# Side-chain recognition between a minibinder and arsenate reductase

The target is an arsenate reductase from Flavobacteriaceae, or possibly one domain of it.

Target sequence: MIVIYQHPKCKAAKKCVKILETDFKQNQEVTYEGLDVTEEDLKRIIKILDCKPIDLIKLGHTIWKTLLRFIDFSDDELIKVMLHYPLIIKSPIVINGNKAVIGRPPELIKHII

The starting binder has 92 residues: GMSEEEREAARERYEQVVEDARAILKGLRDLNEGRFADKLSEEQVEYAKRNARRDFRKLMRELRRLYRRLGARDVPGAEEALEEEAEELERQ

Folding the sequences together gives this model.
């Protein structure tokens, strides 16, 4: 089962699904989730991605640029910030079992099939 | 007039603008309430508020343009509620 965490109407997520269907004949059920997740879910996602919390942040987002960019956050604090301002989280995040990618560009999903 | 594809894109943009505007107001409220007081100097807080207010005004101009194109039939009005909250936060 493939899970896609996304903001509503994410075009990159649609491209990811199209690639799965056309290039890999993927028949697995695709489940969509919002990015207003629990702390437990976000920590799990980061662990599967094997990345730093800062790698999940849309640094060009107005909330980050306006409020947050001057603050020296620890990794634990960045997680709490993302829970508090979910809109700054990169979208989509595609998970296939124990593998995950940020689907930007969408072609990166080939690494988790 | 707009094609159906253009109309759908405008609805999507309108929804995104409303969400971003609400997030900025949440950020302004957090700054007023001292959420980041242990991380930001008073000067940095005022700088962040000025930038947030500027970005809010830009979003409101875009929201008004989109609403004129779409109308109440396509999207719910959001301008009055957002402006009222912004004015409340300014008084704090």

The target site centres on a helical stretch bearing T62, I63, T66, L67 and F70, followed by a loop containing I71, D72 and F73. E77, H84 and Y85 lie nearby. The binder presents two helices and their connecting loop.

All structures and binding effects here are computed, not measured, and may be mistaken. Each mutant is built on and compared with the template, the best binder so far.

## G27I

Mutant G27I is predicted to be strongly affinity-enhancing. In the binder's first helix, glycine only grazes target L67 and Y85, whereas isoleucine packs against target I63, T66 and L67. The branched side chain probably fills a largely nonpolar gap. This mutant becomes the template.

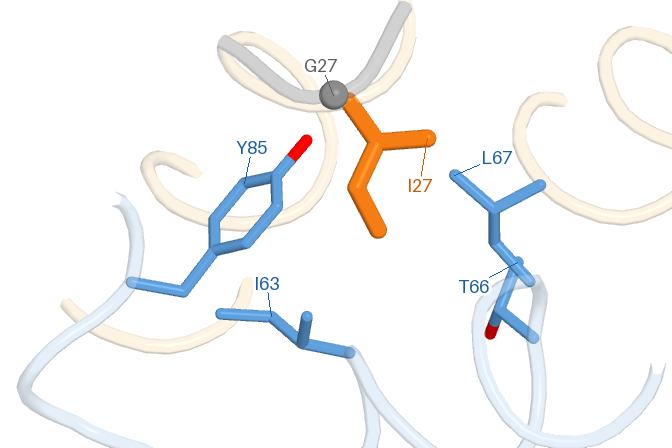
G27I beside target I63, T66, L67 and Y85, with the old side chain gray, the new one orange and target residues blue. In every panel, a dashed line is a polar contact in that particular model; some don't hold up in repeat predictions, and the text doesn't count them.

## D20N, I24P and R35Q

This variant gives a large predicted affinity loss. In the first helix, position 20 loses its faint contacts and position 24 leaves target T62. In the loop, glutamine gives up arginine's hydrogen bond and packing with target H84. Proline may also strain the helix, but the mutations' effects cannot be separated.

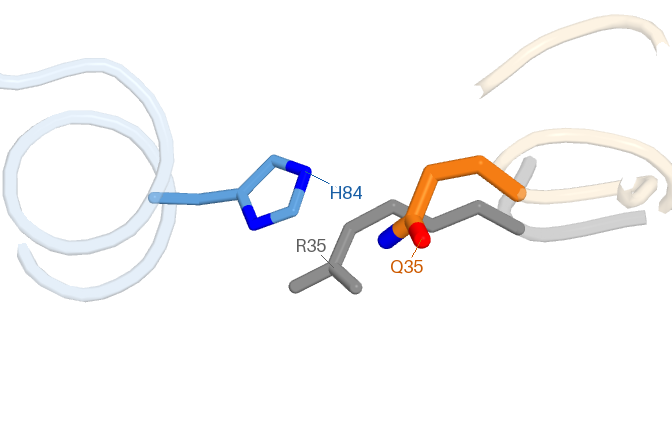
R35Q beside target H84.

## K39E

With K39E in the binder's loop, predicted affinity falls far below the template's. Lysine forms a salt bridge with target E77 and a hydrogen bond to the backbone of target D72. Glutamate keeps the packing on target I71 but loses both polar interactions, and probably repels E77.

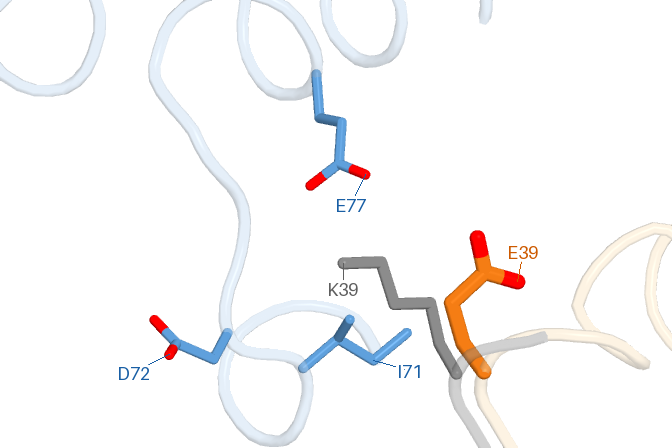
K39E beside target I71, D72 and E77.

## R35S

Mutant R35S is classed as affinity-reducing in the prediction. Arginine lies against target H84 and hydrogen-bonds to it, while serine makes no lasting target contact. It seems too short to reach.

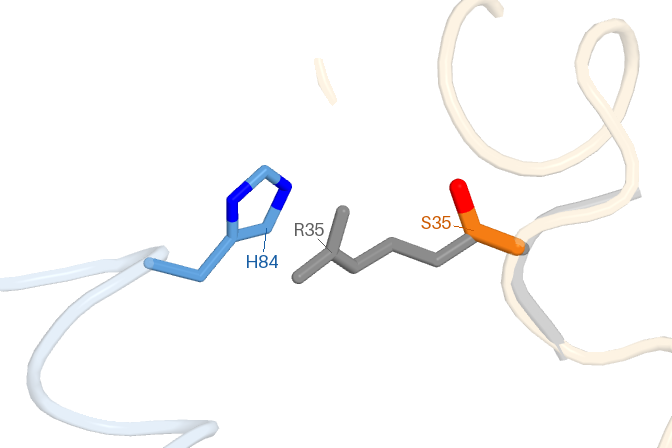
R35S beside target H84.

## L31F

Variant L31F shows a predicted affinity loss. Leucine in the first helix rests on target L67, but phenylalanine finds no steady partner. Binder I27 also trades target I63 and T66 for L68 and Y85, suggesting that the rigid ring disturbs neighbouring packing.

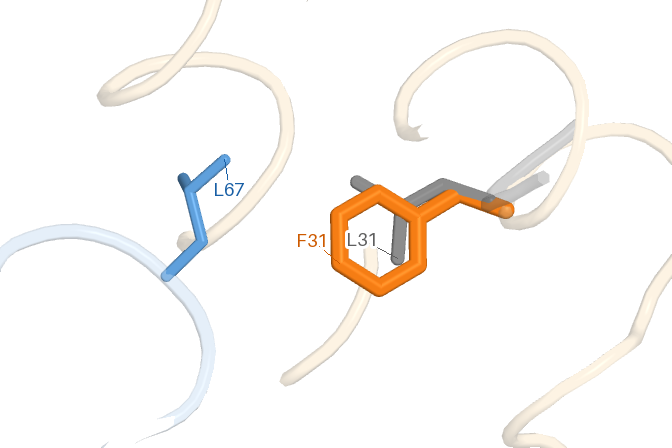
L31F beside target L67.

## A48L

With A48L, predicted affinity increases relative to the template. Alanine in the second helix only brushes target T66 and L67, whereas leucine reaches target F70. Covering this aromatic ring apparently outweighs losses elsewhere, including binder L31's contact with L67. A48L is carried forward alongside G27I.

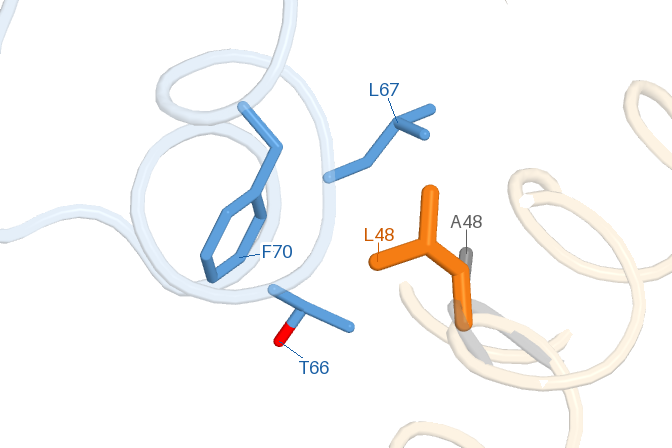
A48L beside target T66, L67 and F70.

## A23M

Mutant A23M is predicted to be strongly affinity-reducing. Methionine in the first helix keeps alanine's contact with target I63 and adds target Y85 and L87. However, binder I27 loses target T66, and binder F36 loses target L67. Crowding is possible, though the contacts do not clearly explain so large a drop.

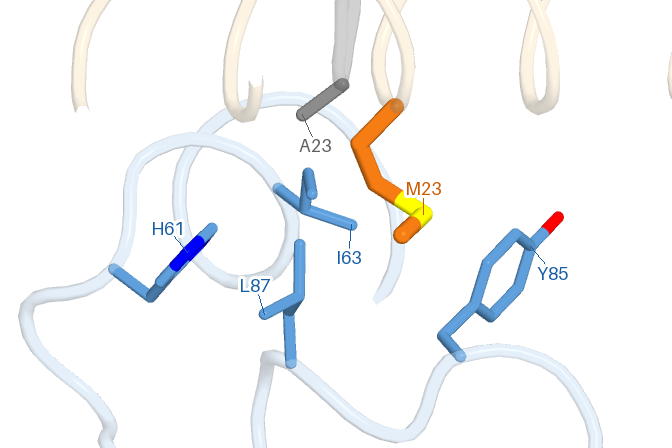
A23M beside target H61, I63, Y85 and L87.

## F36L

Variant F36L brings a large loss of predicted affinity. The loop phenylalanine spans target L67, I71, F73 and Y85, and leucine retains only L67. Binder K39 also loses its hydrogen bond to target D72. Hydrophobicity alone appears insufficient here.

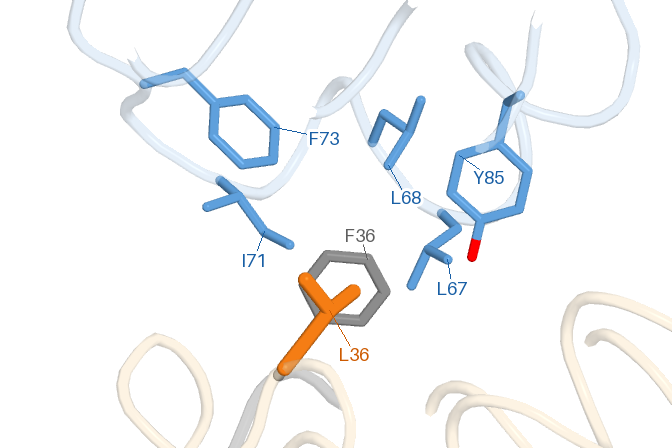
F36L beside target L67, L68, I71, F73 and Y85.

## F36M

With F36M, predicted affinity is again far below the template's. Of phenylalanine's partners, methionine keeps only target Y85. Both aliphatic replacements abandon target I71 and F73, which suggests that this patch needs a broad, flat ring.

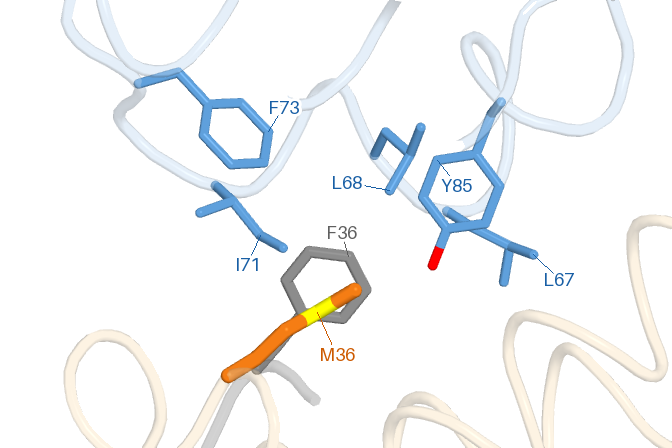
F36M beside target L67, L68, I71, F73 and Y85.

## R35K

Mutant R35K is affinity-neutral in the prediction. Lysine packs against target H84 as arginine does in this template, so the guanidinium group seems dispensable. The template keeps R35.

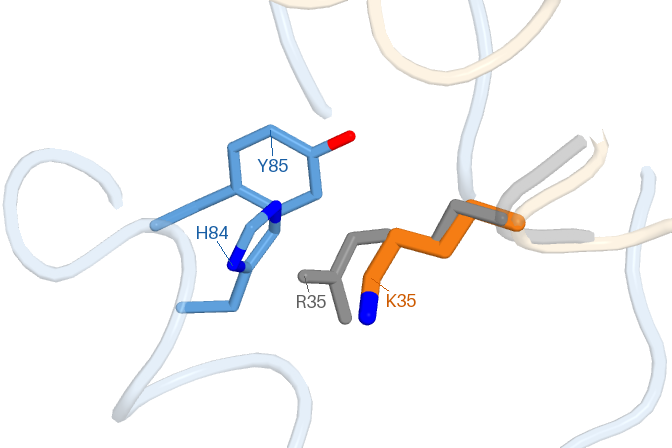
R35K beside target H84 and Y85.

## I27G, Y47F and N51R

This variant yields a predicted affinity gain. Restoring glycine at position 27 surrenders the packing on target I63, T66 and L67. In the second helix, however, two positions that lacked steady contacts now meet target F70. Binder R51 also hydrogen-bonds to the backbone of target K65 and T66, despite the like charge of target R69 nearby.

The new contacts plausibly compensate for the lost isoleucine, although no single mutation can be credited. The mutant becomes the template, retaining A48L.

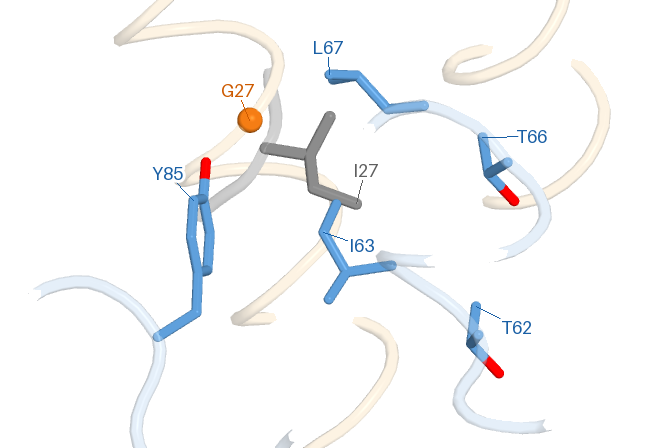
I27G beside target T62, I63, T66, L67 and Y85.

## I24A

With I24A, predicted affinity decreases sharply from the template's. Isoleucine covers target T62 and T66, while alanine scarcely reaches T62. Binder F47, L48 and R51 each lose a contact too, so I24 may help seat both helices.

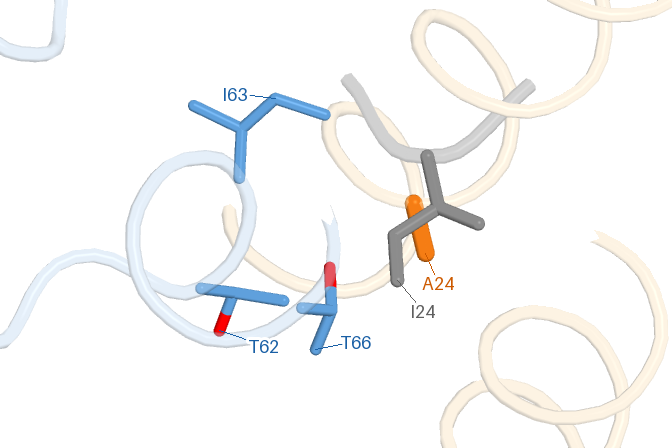
I24A beside target T62, I63 and T66.

## L59R

Mutant L59R is predicted to be affinity-neutral. Arginine in the second helix replaces a glancing contact with target T62 by a hydrogen bond. That bond may only repay the cost of displacing water. The template keeps L59.

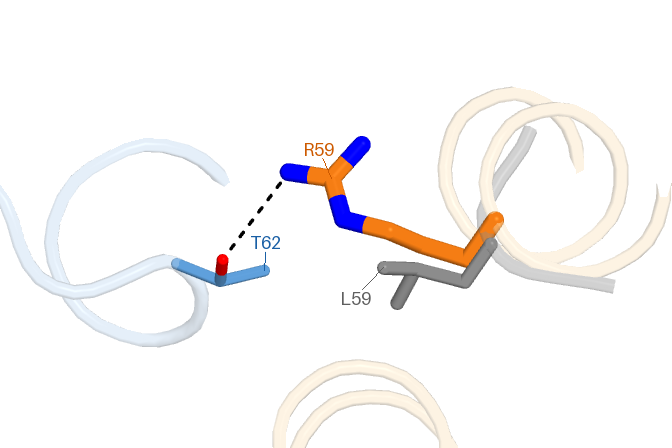
L59R beside target T62.

## K39V

Variant K39V shows a large predicted affinity loss. Lysine's contacts with target I71, D72, F73 and E77 vanish, and valine meets target K80, V81 and H84 in a shifted pose. Distant salt bridges to target K9 and K11 also break. Taken with K39E, this suggests that a long, positive side chain anchors the loop.

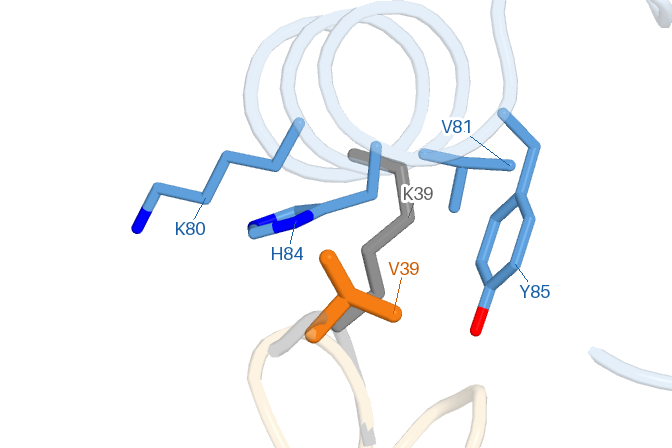
K39V beside target K80, V81, H84 and Y85, with the old binder laid onto the new pose.

## R35Y

With R35Y, predicted affinity roughly matches the template's, and R35 stays. Tyrosine preserves the packing on target H84. Since arginine, lysine and tyrosine all serve and serine does less well, reach appears to matter more than charge.

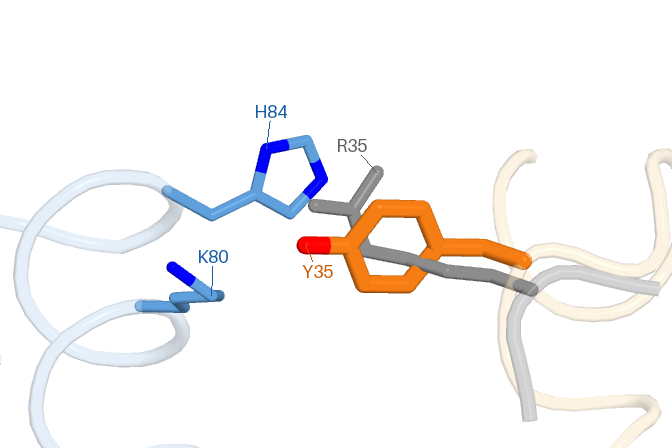
R35Y beside target K80 and H84.

## D20E, I24E and R35K

This mutant is classed as strongly affinity-reducing in the prediction. Binder E20 still touches target T62 but loses aspartate's hydrogen bond. E24 hydrogen-bonds to target T62 and T66 yet no longer packs on T62, while K35 stays against target H84. Binder F47 leaves target F70, and R51 loses its bonds to the target backbone.

R35K was neutral on an earlier template, so suspicion falls on the glutamates. Partly burying a charge at position 24 may be costly, but neither is tested alone.

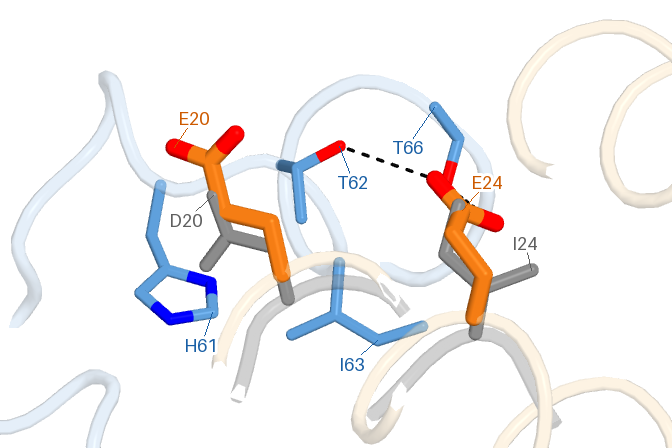
I24E and D20E beside target H61, T62, I63 and T66.

## R51Q

Variant R51Q gives approximate parity in predicted affinity. Glutamine keeps the packing on target F70 and the hydrogen bond to the backbone of target T66. Losing the bond to target K65 may be offset by relief of repulsion from target R69. The template keeps R51.

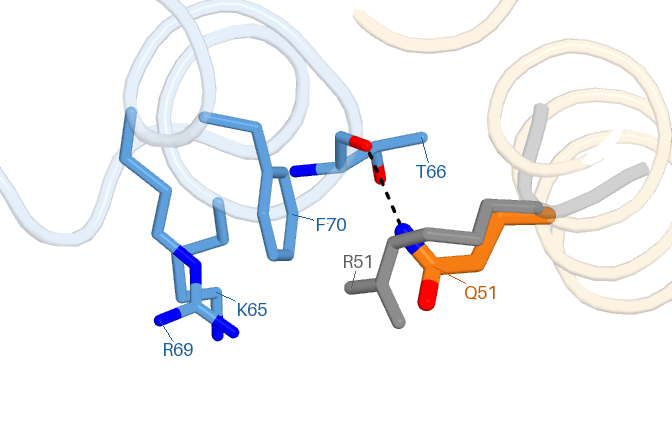
R51Q beside target K65, T66, R69 and F70.

## The final binder

The best design carries Y47F, A48L and N51R, with position 27 back at glycine. It is predicted to bind far better than the starting design, and its interface is modelled with confidence.

Final sequence: GMSEEEREAARERYEQVVEDARAILKGLRDLNEGRFADKLSEEQVEFLKRRARRDFRKLMRELRRLYRRLGARDVPGAEEALEEEAEELERQ

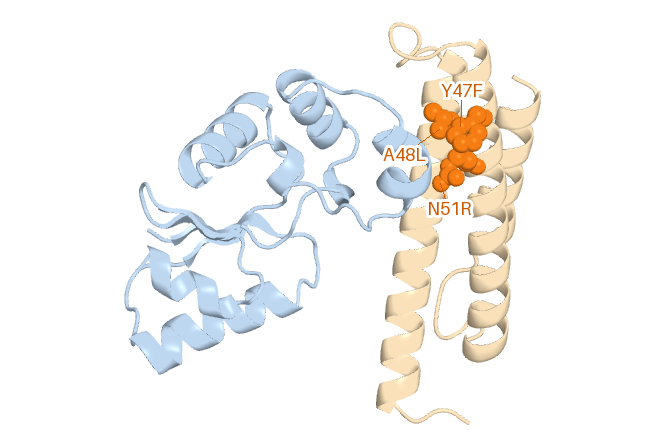
The final complex, with the target pale blue, the binder pale orange and side chains that differ from the start as orange spheres.

## What the target wants

The predictions favor a binder loop with an aromatic F36 against target I71 and F73, and a long, positive K39 reaching target E77 and the D72 backbone. Position 35 needs enough length to lie against target H84, and arginine, lysine or tyrosine will do.

In the first helix, they favor a branched, nonpolar I24 over target T62 and T66, and leucine at position 31 beside target L67. Isoleucine at position 27 helps the starting design, but the best design does without it. In the second helix, they favor covering target F70 with L48 and, less certainly, F47. Arginine or glutamine at position 51 can join that packing while bonding to the target backbone.

The predictions argue against shortening positions 24 or 35, replacing the ring at 36 with an aliphatic chain, putting glutamate or valine at 39, and adding bulk at 23 or 31. Proline or glutamate at 24 is also suspect, although each appears only in combination.